Scientist: The target is a YokE-like PH domain-containing protein from Actinomycetes, possibly just one domain of it: MGVPGIPPYEVFATDTTLLCFDGRVLEVFGFNDTHRYHVRQEPRLEFDSGRRPRMSIVTGRDYRHTFSYDPHRLDGLRALADLLARSRPEPPSL

The starting binder is a nanobody: QGQLVESGGGLVQPGGSLRLSCADAGDIFRYNPVAWYRQAPGKERELVARIFPLGGIIYADFVKGRFTISRDNAKSTLYLQMNSLKPEDTAMYYCARYDRGGGGKDYWGQGTRVTVSA

Structure prediction before any mutation:
Amino acid sequence: MGVPGIPPYEVFATDTTLLCFDGRVLEVFGFNDTHRYHVRQEPRLEFDSGRRPRMSIVTGRDYRHTFSYDPHRLDGLRALADLLARSRPEPPSL
Amino acid sequence: QGQLVESGGGLVQPGGSLRLSCADAGDIFRYNPVAWYRQAPGKERELVARIFPLGGIIYADFVKGRFTISRDNAKSTLYLQMNSLKPEDTAMYYCARYDRGGGGKDYWGQGTRVTVSA
């Protein structure tokens, strides 16, 4: 658990979409909506770099939330993807 | 009860300026995203601007260059500087915070009225 109330990582996907992660909860602040994903949902980021670059928050088999990203912001978004991968809960050992 | 208190609204002529304020009784703006929303009669409430704890800012397209969101963490006060006001800016303006510690619920003020008369 990080310092209460201070997010450890923030990155814009576009001028109107910001992603925040505090080690426990990933938040996506879109223009008119907010999405929250607890690390137990094992959120991961996928990127599609075609003519209109899109990224997705993916959990489980069937859930996707897809929105645009600016290519020049990709390095920060990939860093968040790595941080999410490193933050997944350990599987039960018992 | 009024945990978020907006002030600074009023009647202004087109082209005029107003500065809205939103006070809270805690140091919550330092740790939570906070925003201004507005609602004109007969319309849905819409985001005007949001500021994040690390300084990120989002503006709605309609406010480009005319409005500036800011905060003073020492005074626990959120501001909206509104310049070049137009009649279509007439609305009730609300301060809101996104409560990260409370599961992501939004908390709203009572609003302050802005009227821009042509």
């Amino acid at each position: 658990m990080g310092v209460p109330g201070i997010p450890p990582y923030e990155v814009f996907a576009t001028d109107t979409t910001l992603l925040c992660f505090d080690g426990r909860v990933l938040e996506v602040f879109g223009f008119n909506d907010t999405h929250r994903y607890h690390v137990r949902q094992e959120p991961r980021l996928e990127f599609d770099s075609g003519r209109r670059p899109r990224m997705s928050i993916v959990t489980g088999r069937d859930y996707r939330h897809t929105f645009s990203y600016d290519p020049h912001r990709l390095d920060g978004l990939r860093a968040l993807a790595d941080l999410l991968a490193r933050s997944r809960p350990e599987p039960p050992s018992l | 009860q009024g945990q978020l208190v907006e002030s600074g609204g009023g009647l202004v002529q087109p082209g005029g300026s107003l500065r809205l304020s939103c006070a809270d009784a805690g140091d919550i703006f330092r740790y939570n995203p906070v925003a201004w929303y507005r609602q004109a009669p007969g319309k849905e409430r819409e985001l005007v601007a949001r500021i994040f704890p690390l300084g990120g800012i989002i503006y709605a397209d309609f406010v480009k260059g005319r409005f500036t969101i800011s905060r003073d963490n020492a005074k626990s006060t959120l501001y909206l500087q509104m310049n070049s006001l137009k009649p279509e800016d007439t609305a009730m303006y609300y301060c809101a915070r996104y409560d990260r510690g409370g599961g992501g619920k939004d908390y709203w003020g009572q609003g302050t009225r802005v009227t821009v008369s042509a």

How does it sit?

Colleague: All structures and binding effects here are computed, not measured. Numbering runs sequentially along each chain, without an antibody scheme.

In the binder's CDR3 loop, Tyr98 hydrogen-bonds to target Glu27 and Arg36, Arg100 forms a salt bridge with that glutamate, and the Gly103 backbone hydrogen-bonds to that arginine. Pro33 in CDR1 and Phe52 in CDR2 meet target Phe29. Also in CDR2, Leu54 rests on target Glu10, and Ile58 on target Phe12 and Thr16. Framework residues Leu47 and Ala60 lie against Phe31 in a target loop.

Scientist: Binder Gly104, in CDR3, only grazes target Arg36. Does G104N make the binder stick better?

Colleague: No, predicted binding gets worse, and the variant has no reliable pose from which to read contacts. Glycine may allow a backbone bend that asparagine adopts less easily.

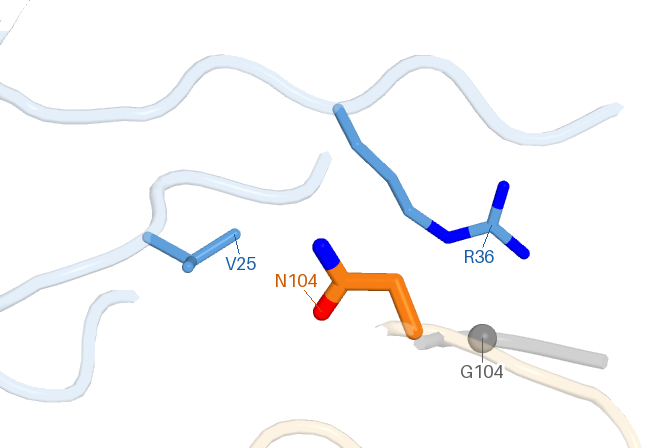
G104N beside target Val25 and Arg36, with the old side chain gray, the new one orange and target residues blue, as in all close-ups. These views use one predicted model apiece and draw its polar contacts as dashes; the discussion ignores those that don't recur across predictions.

Scientist: Arg50 in CDR2 brushes target Gly30 and Phe31. Does R50I render the binder less effective?

Colleague: Yes, it is predicted to be less effective. Its placement becomes uncertain, which those light contacts hardly explain. Perhaps isoleucine, branching close to the backbone, fits poorly among the neighboring binder residues.

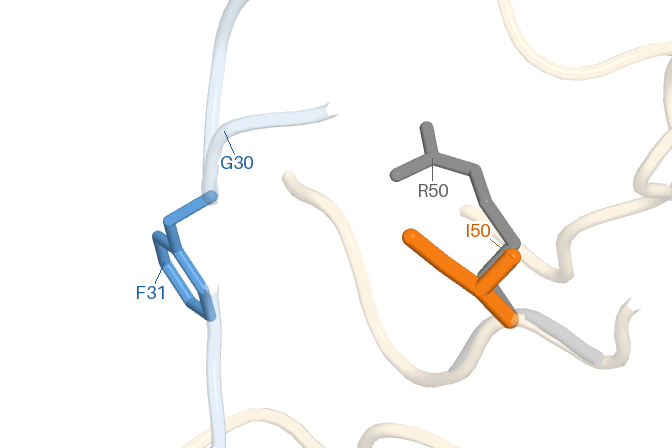
R50I laid onto the parent's pose, with target Gly30 and Phe31.

Scientist: Besides its hydrogen bonds, binder Tyr98 lies against target Glu27, Phe29 and Thr34. Would I regret ordering Y98R?

Colleague: Probably; modelled binding is worse, and no dependable pose emerges. Arginine might seem a good partner for the glutamate, but it gives up the aromatic ring and would likely bring positive charge close to target Arg36.

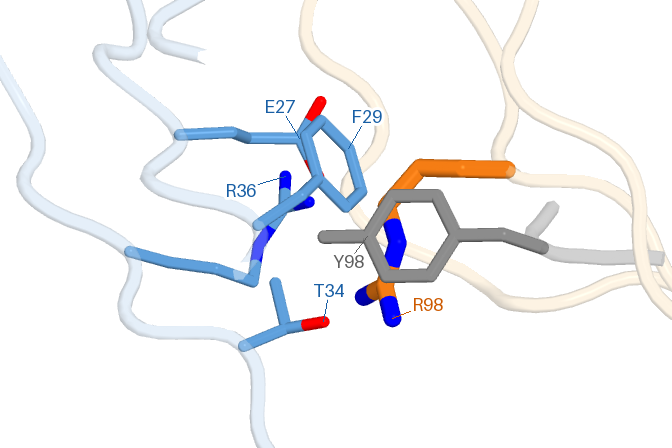
Y98R with target Glu27, Phe29, Thr34 and Arg36.

Scientist: Binder Pro33 rests on target Phe29. I'm worried P33K might wreck binding. Should I be?

Colleague: Yes, binding is predicted to worsen. The variant cannot be placed with confidence. A long, charged lysine is probably a poor substitute for a compact, nonpolar ring against phenylalanine.

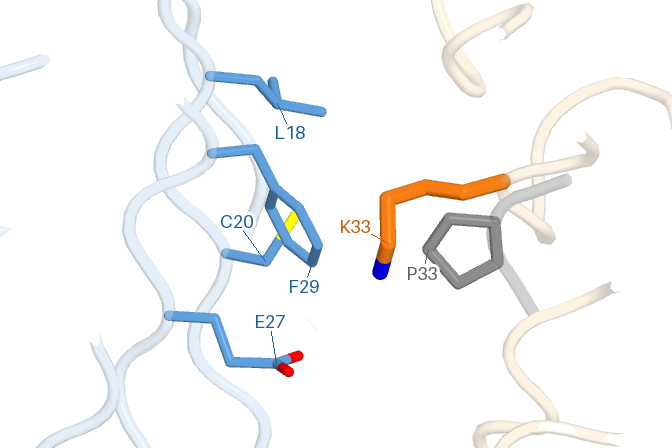
P33K with target Leu18, Cys20, Glu27 and Phe29.

Scientist: Any binding penalty from P33G, at that same contact with target Phe29?

Colleague: Yes, a predicted penalty, again with the pose unresolved. Excess bulk cannot be the problem here. Glycine removes proline's packing surface and frees the backbone, and either could matter. The starting design remains the parent.

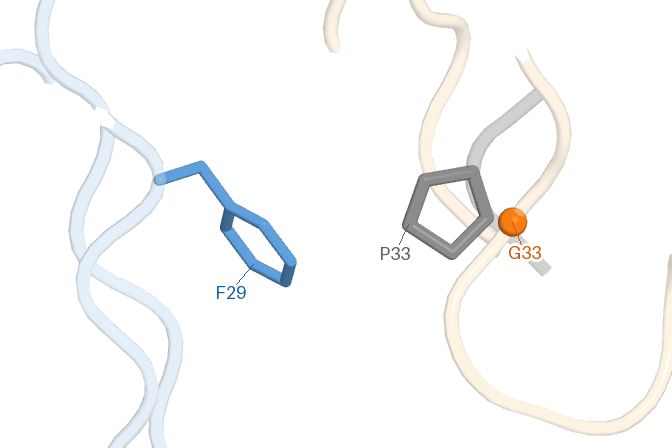
P33G with target Phe29.

Scientist: Gly102 in CDR3 has no lasting contact with the target. Does G102D make the binder hold on better?

Colleague: Yes, it improves predicted binding, and this variant becomes the parent. Asp102 has no consistent target partner either, so contacts don't explain the gain. It might restrain a flexible, glycine-rich loop or favorably alter its charge.

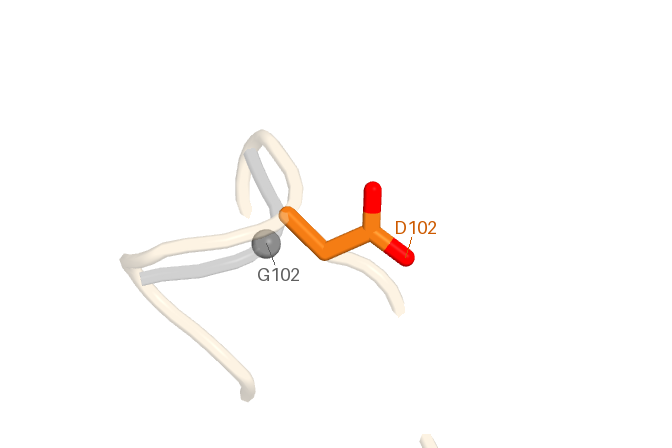
G102D, with no target residue close enough to be drawn.

Scientist: In this parent, binder Phe52 sits against target Leu18, Cys20 and Phe29. Does F52L make it a less effective binder?

Colleague: Yes, far less effective in the prediction, with no trustworthy pose. Leucine is hydrophobic too, so that property alone seems insufficient. This patch on the target's strands probably needs the reach and flat face of the ring.

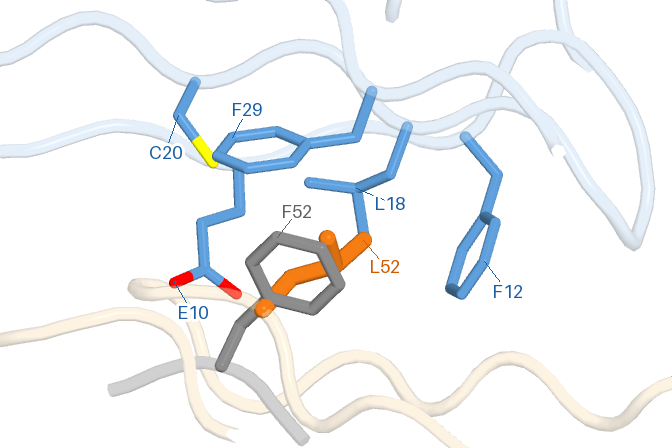
F52L laid onto the parent's pose, with target Glu10, Phe12, Leu18, Cys20 and Phe29.

Scientist: Binder Tyr98 still hydrogen-bonds to target Glu27 and Arg36, and packs against both, plus Phe29 and Thr34. With G102D in place, is Y98R something I'd regret?

Colleague: Probably; computed binding is far worse than the parent's, and the binder's position is uncertain. The improvement elsewhere in CDR3 apparently cannot make up for losing tyrosine's combination of packing and hydrogen bonding.

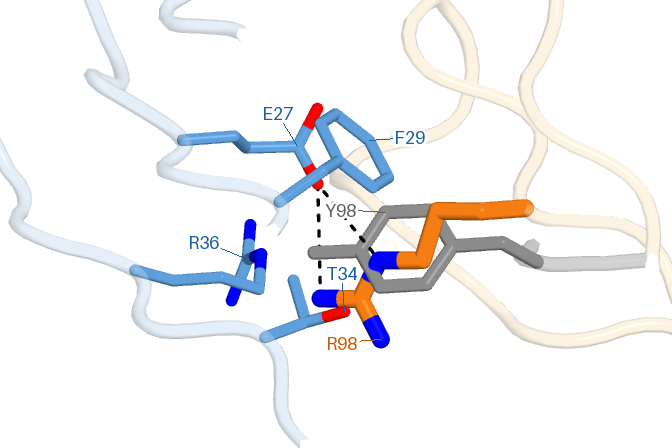
Y98R with target Glu27, Phe29, Thr34 and Arg36.

Scientist: Tyr59 in CDR2 makes only glancing contact with target Thr16 and Phe31. Should I worry about Y59I?

Colleague: No, it is expected to enhance binding, and it is carried forward. Ile59 skims the same residues, while binder Ile58 loses its packing against target Phe12. No added contact accounts for the benefit. Isoleucine favors strand conformations, so it may support the local backbone.

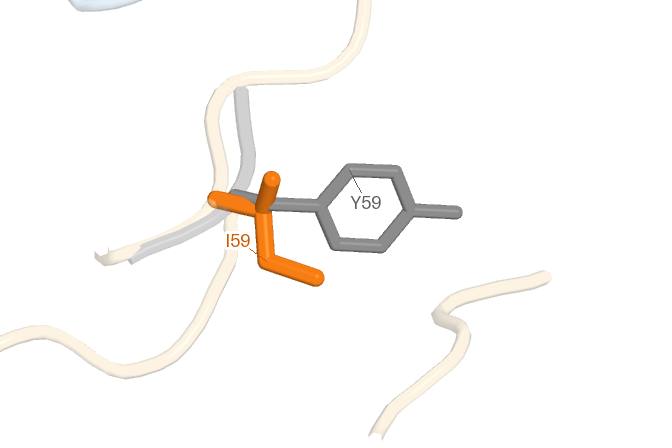
Y59I, with no target residue near enough to be drawn.

Scientist: Binder Pro33 still leans on target Phe29. Any penalty from P33W?

Colleague: Yes, a large predicted one, and no convincing pose. Tryptophan could in principle stack with phenylalanine, but it may be too bulky here. With lysine and glycine also losing, the position seems to favor proline's particular shape and rigidity.

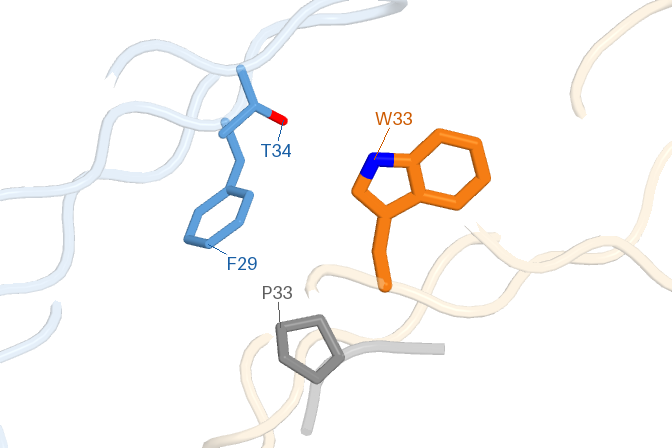
P33W with target Phe29 and Thr34.

Scientist: With Y59I added, binder Tyr98 keeps its hydrogen bonds to target Glu27 and Arg36 and all its packing. Does Y98R make this parent stick better?

Colleague: No, predicted binding is much worse, and the complex is again poorly defined. The same swap loses in each background, which suggests that the need for tyrosine comes from the target surface it faces.

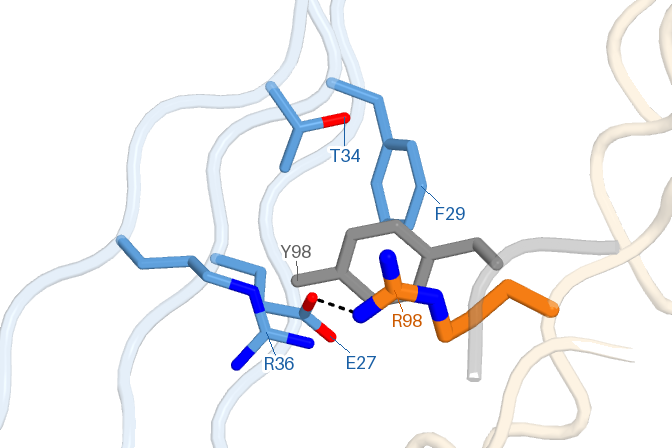
Y98R with target Glu27, Phe29, Thr34 and Arg36.

Scientist: Arg100 in CDR3 lies along target Glu27 and forms a salt bridge with it. Does R100Y leave the binder less effective?

Colleague: Yes, far less effective as modelled. There is no reliable pose to show what the tyrosine does. It could offer a hydrogen bond, but it has no positive charge, so losing the salt bridge is the likely cost.

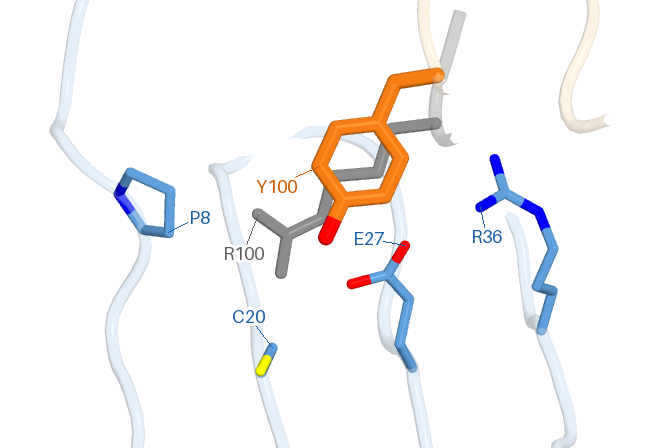
R100Y laid onto the parent's pose, with target Pro8, Cys20, Glu27 and Arg36.

Scientist: Gly56 in CDR2 just reaches target Glu10, Phe12 and Leu18. Would I regret ordering G56A?

Colleague: No, it improves computed binding and joins the parent. Ala56 nestles against target Phe12 and Leu18. Its methyl group probably fills a small gap beside these nonpolar side chains, turning a near miss into useful packing without demanding much room.

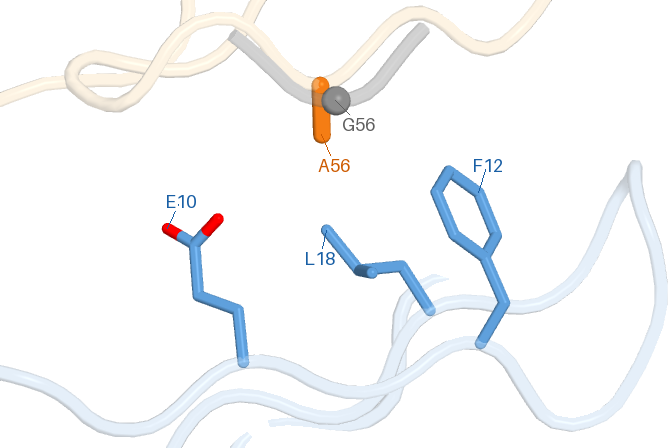
G56A with target Glu10, Phe12 and Leu18.

Scientist: Binder Phe52 still covers target Leu18, Cys20 and Phe29. Should I be worried that F52Y might wreck binding?

Colleague: Yes, binding is predicted to worsen greatly, and the variant has no well-defined placement. Tyrosine keeps the ring and adds only a hydroxyl. That group may crowd the patch, or be buried without a good hydrogen-bond partner.

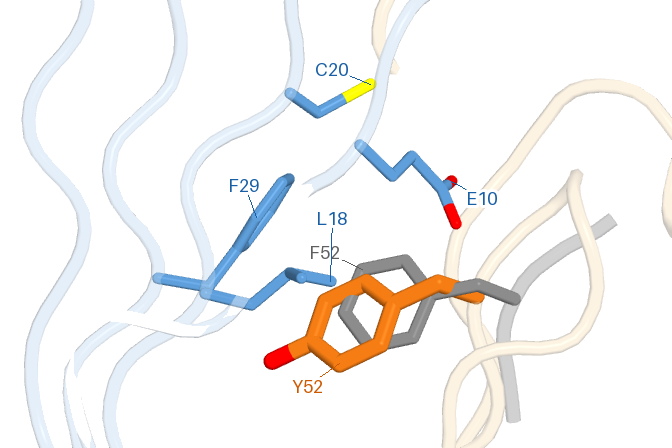
F52Y with target Glu10, Leu18, Cys20 and Phe29.

Scientist: Val34 in CDR1 makes no sustained contact with the target. Any binding penalty from V34M?

Colleague: None; it's a predicted bonus, and the swap is kept. Met34 also lacks a steady target contact. Meanwhile, binder Leu54 loses its packing against target Glu10, and binder Lys64 loses a salt bridge to target Asp15, so the contacts leave the gain unexplained. This position usually points into a nanobody's core, where methionine might adjust how the loops sit.

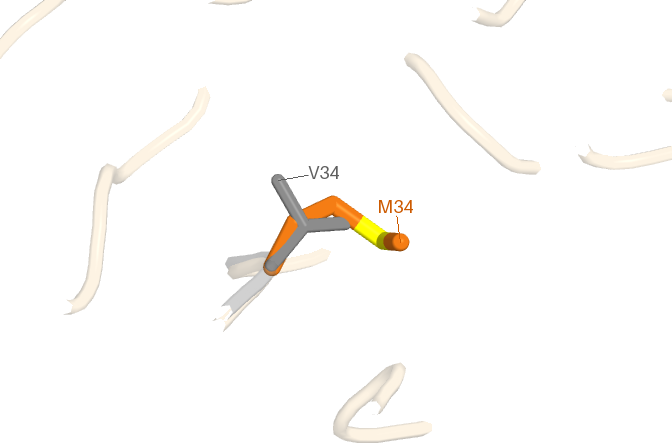
V34M, with no target residue close enough to be drawn.

Scientist: In the new parent, binder Phe52 again meets target Leu18, Cys20 and Phe29. Does F52T improve its grip?

Colleague: No, predicted binding is far worse, so the parent stays. The pose shifts: binder Thr52 hydrogen-bonds to target Glu10 and packs against it, and binder Leu54 regains contact with that glutamate. These additions apparently cannot repay the loss of the ring's nonpolar packing.

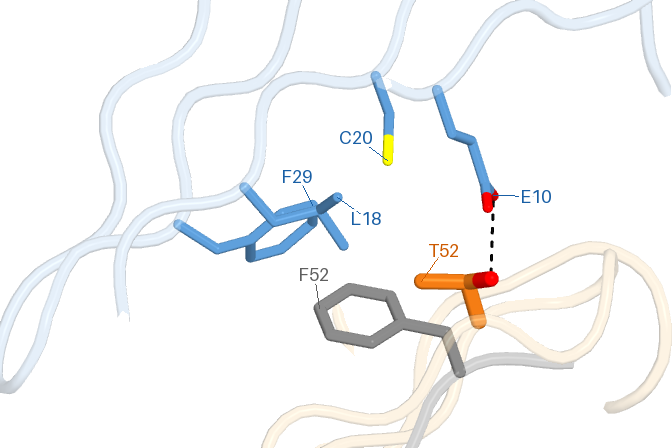
F52T with target Glu10, Leu18, Cys20 and Phe29.

Scientist: Which design comes out best overall?

Colleague: The one carrying V34M, G56A, Y59I and G102D, which is predicted to bind far better than the start: QGQLVESGGGLVQPGGSLRLSCADAGDIFRYNPMAWYRQAPGKERELVARIFPLGAIIIADFVKGRFTISRDNAKSTLYLQMNSLKPEDTAMYYCARYDRGDGGKDYWGQGTRVTVSA

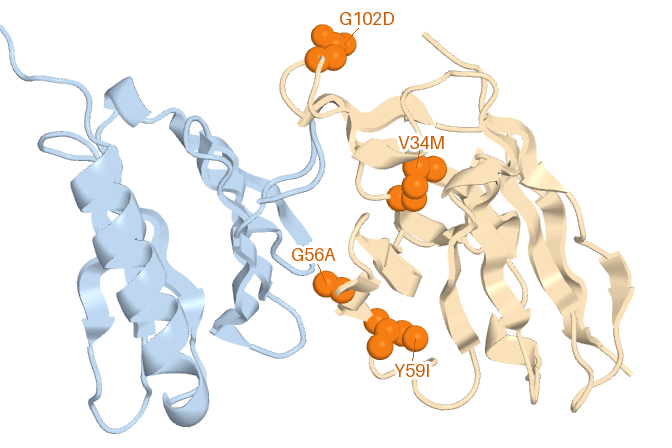
The whole final complex, with the target pale blue, the binder pale orange and side chains that differ from the start as orange spheres.

Scientist: So what does this target want from a binder?

Colleague: The final interface is confidently predicted, and it favors closely fitted nonpolar side chains over the target's strands. That means binder Phe52 against target Leu18, Cys20 and Phe29, a rigid Pro33 against that same phenylalanine, and a small Ala56 against target Phe12. Next to this patch, target Glu27 and Arg36 favor the ring and hydrogen bonding of binder Tyr98, with positively charged Arg100 pairing with the glutamate and the Gly103 backbone with the arginine.

Around the edges, binder Leu47, Ile58 and Ala60 cover target Phe31, binder Pro53 and Leu54 meet target Ile6, and binder Tyr31 lies on target Pro4 and Gly5, though no swap tests these.

The predictions also favor binder Met34, Ile59 and Asp102, probably for indirect reasons, and keeping Gly104 and Arg50, the latter now resting on target Phe29. They argue against replacing binder Pro33, Phe52, Tyr98 or Arg100. At position 52, even a swap as conservative as leucine or tyrosine carries a large predicted cost.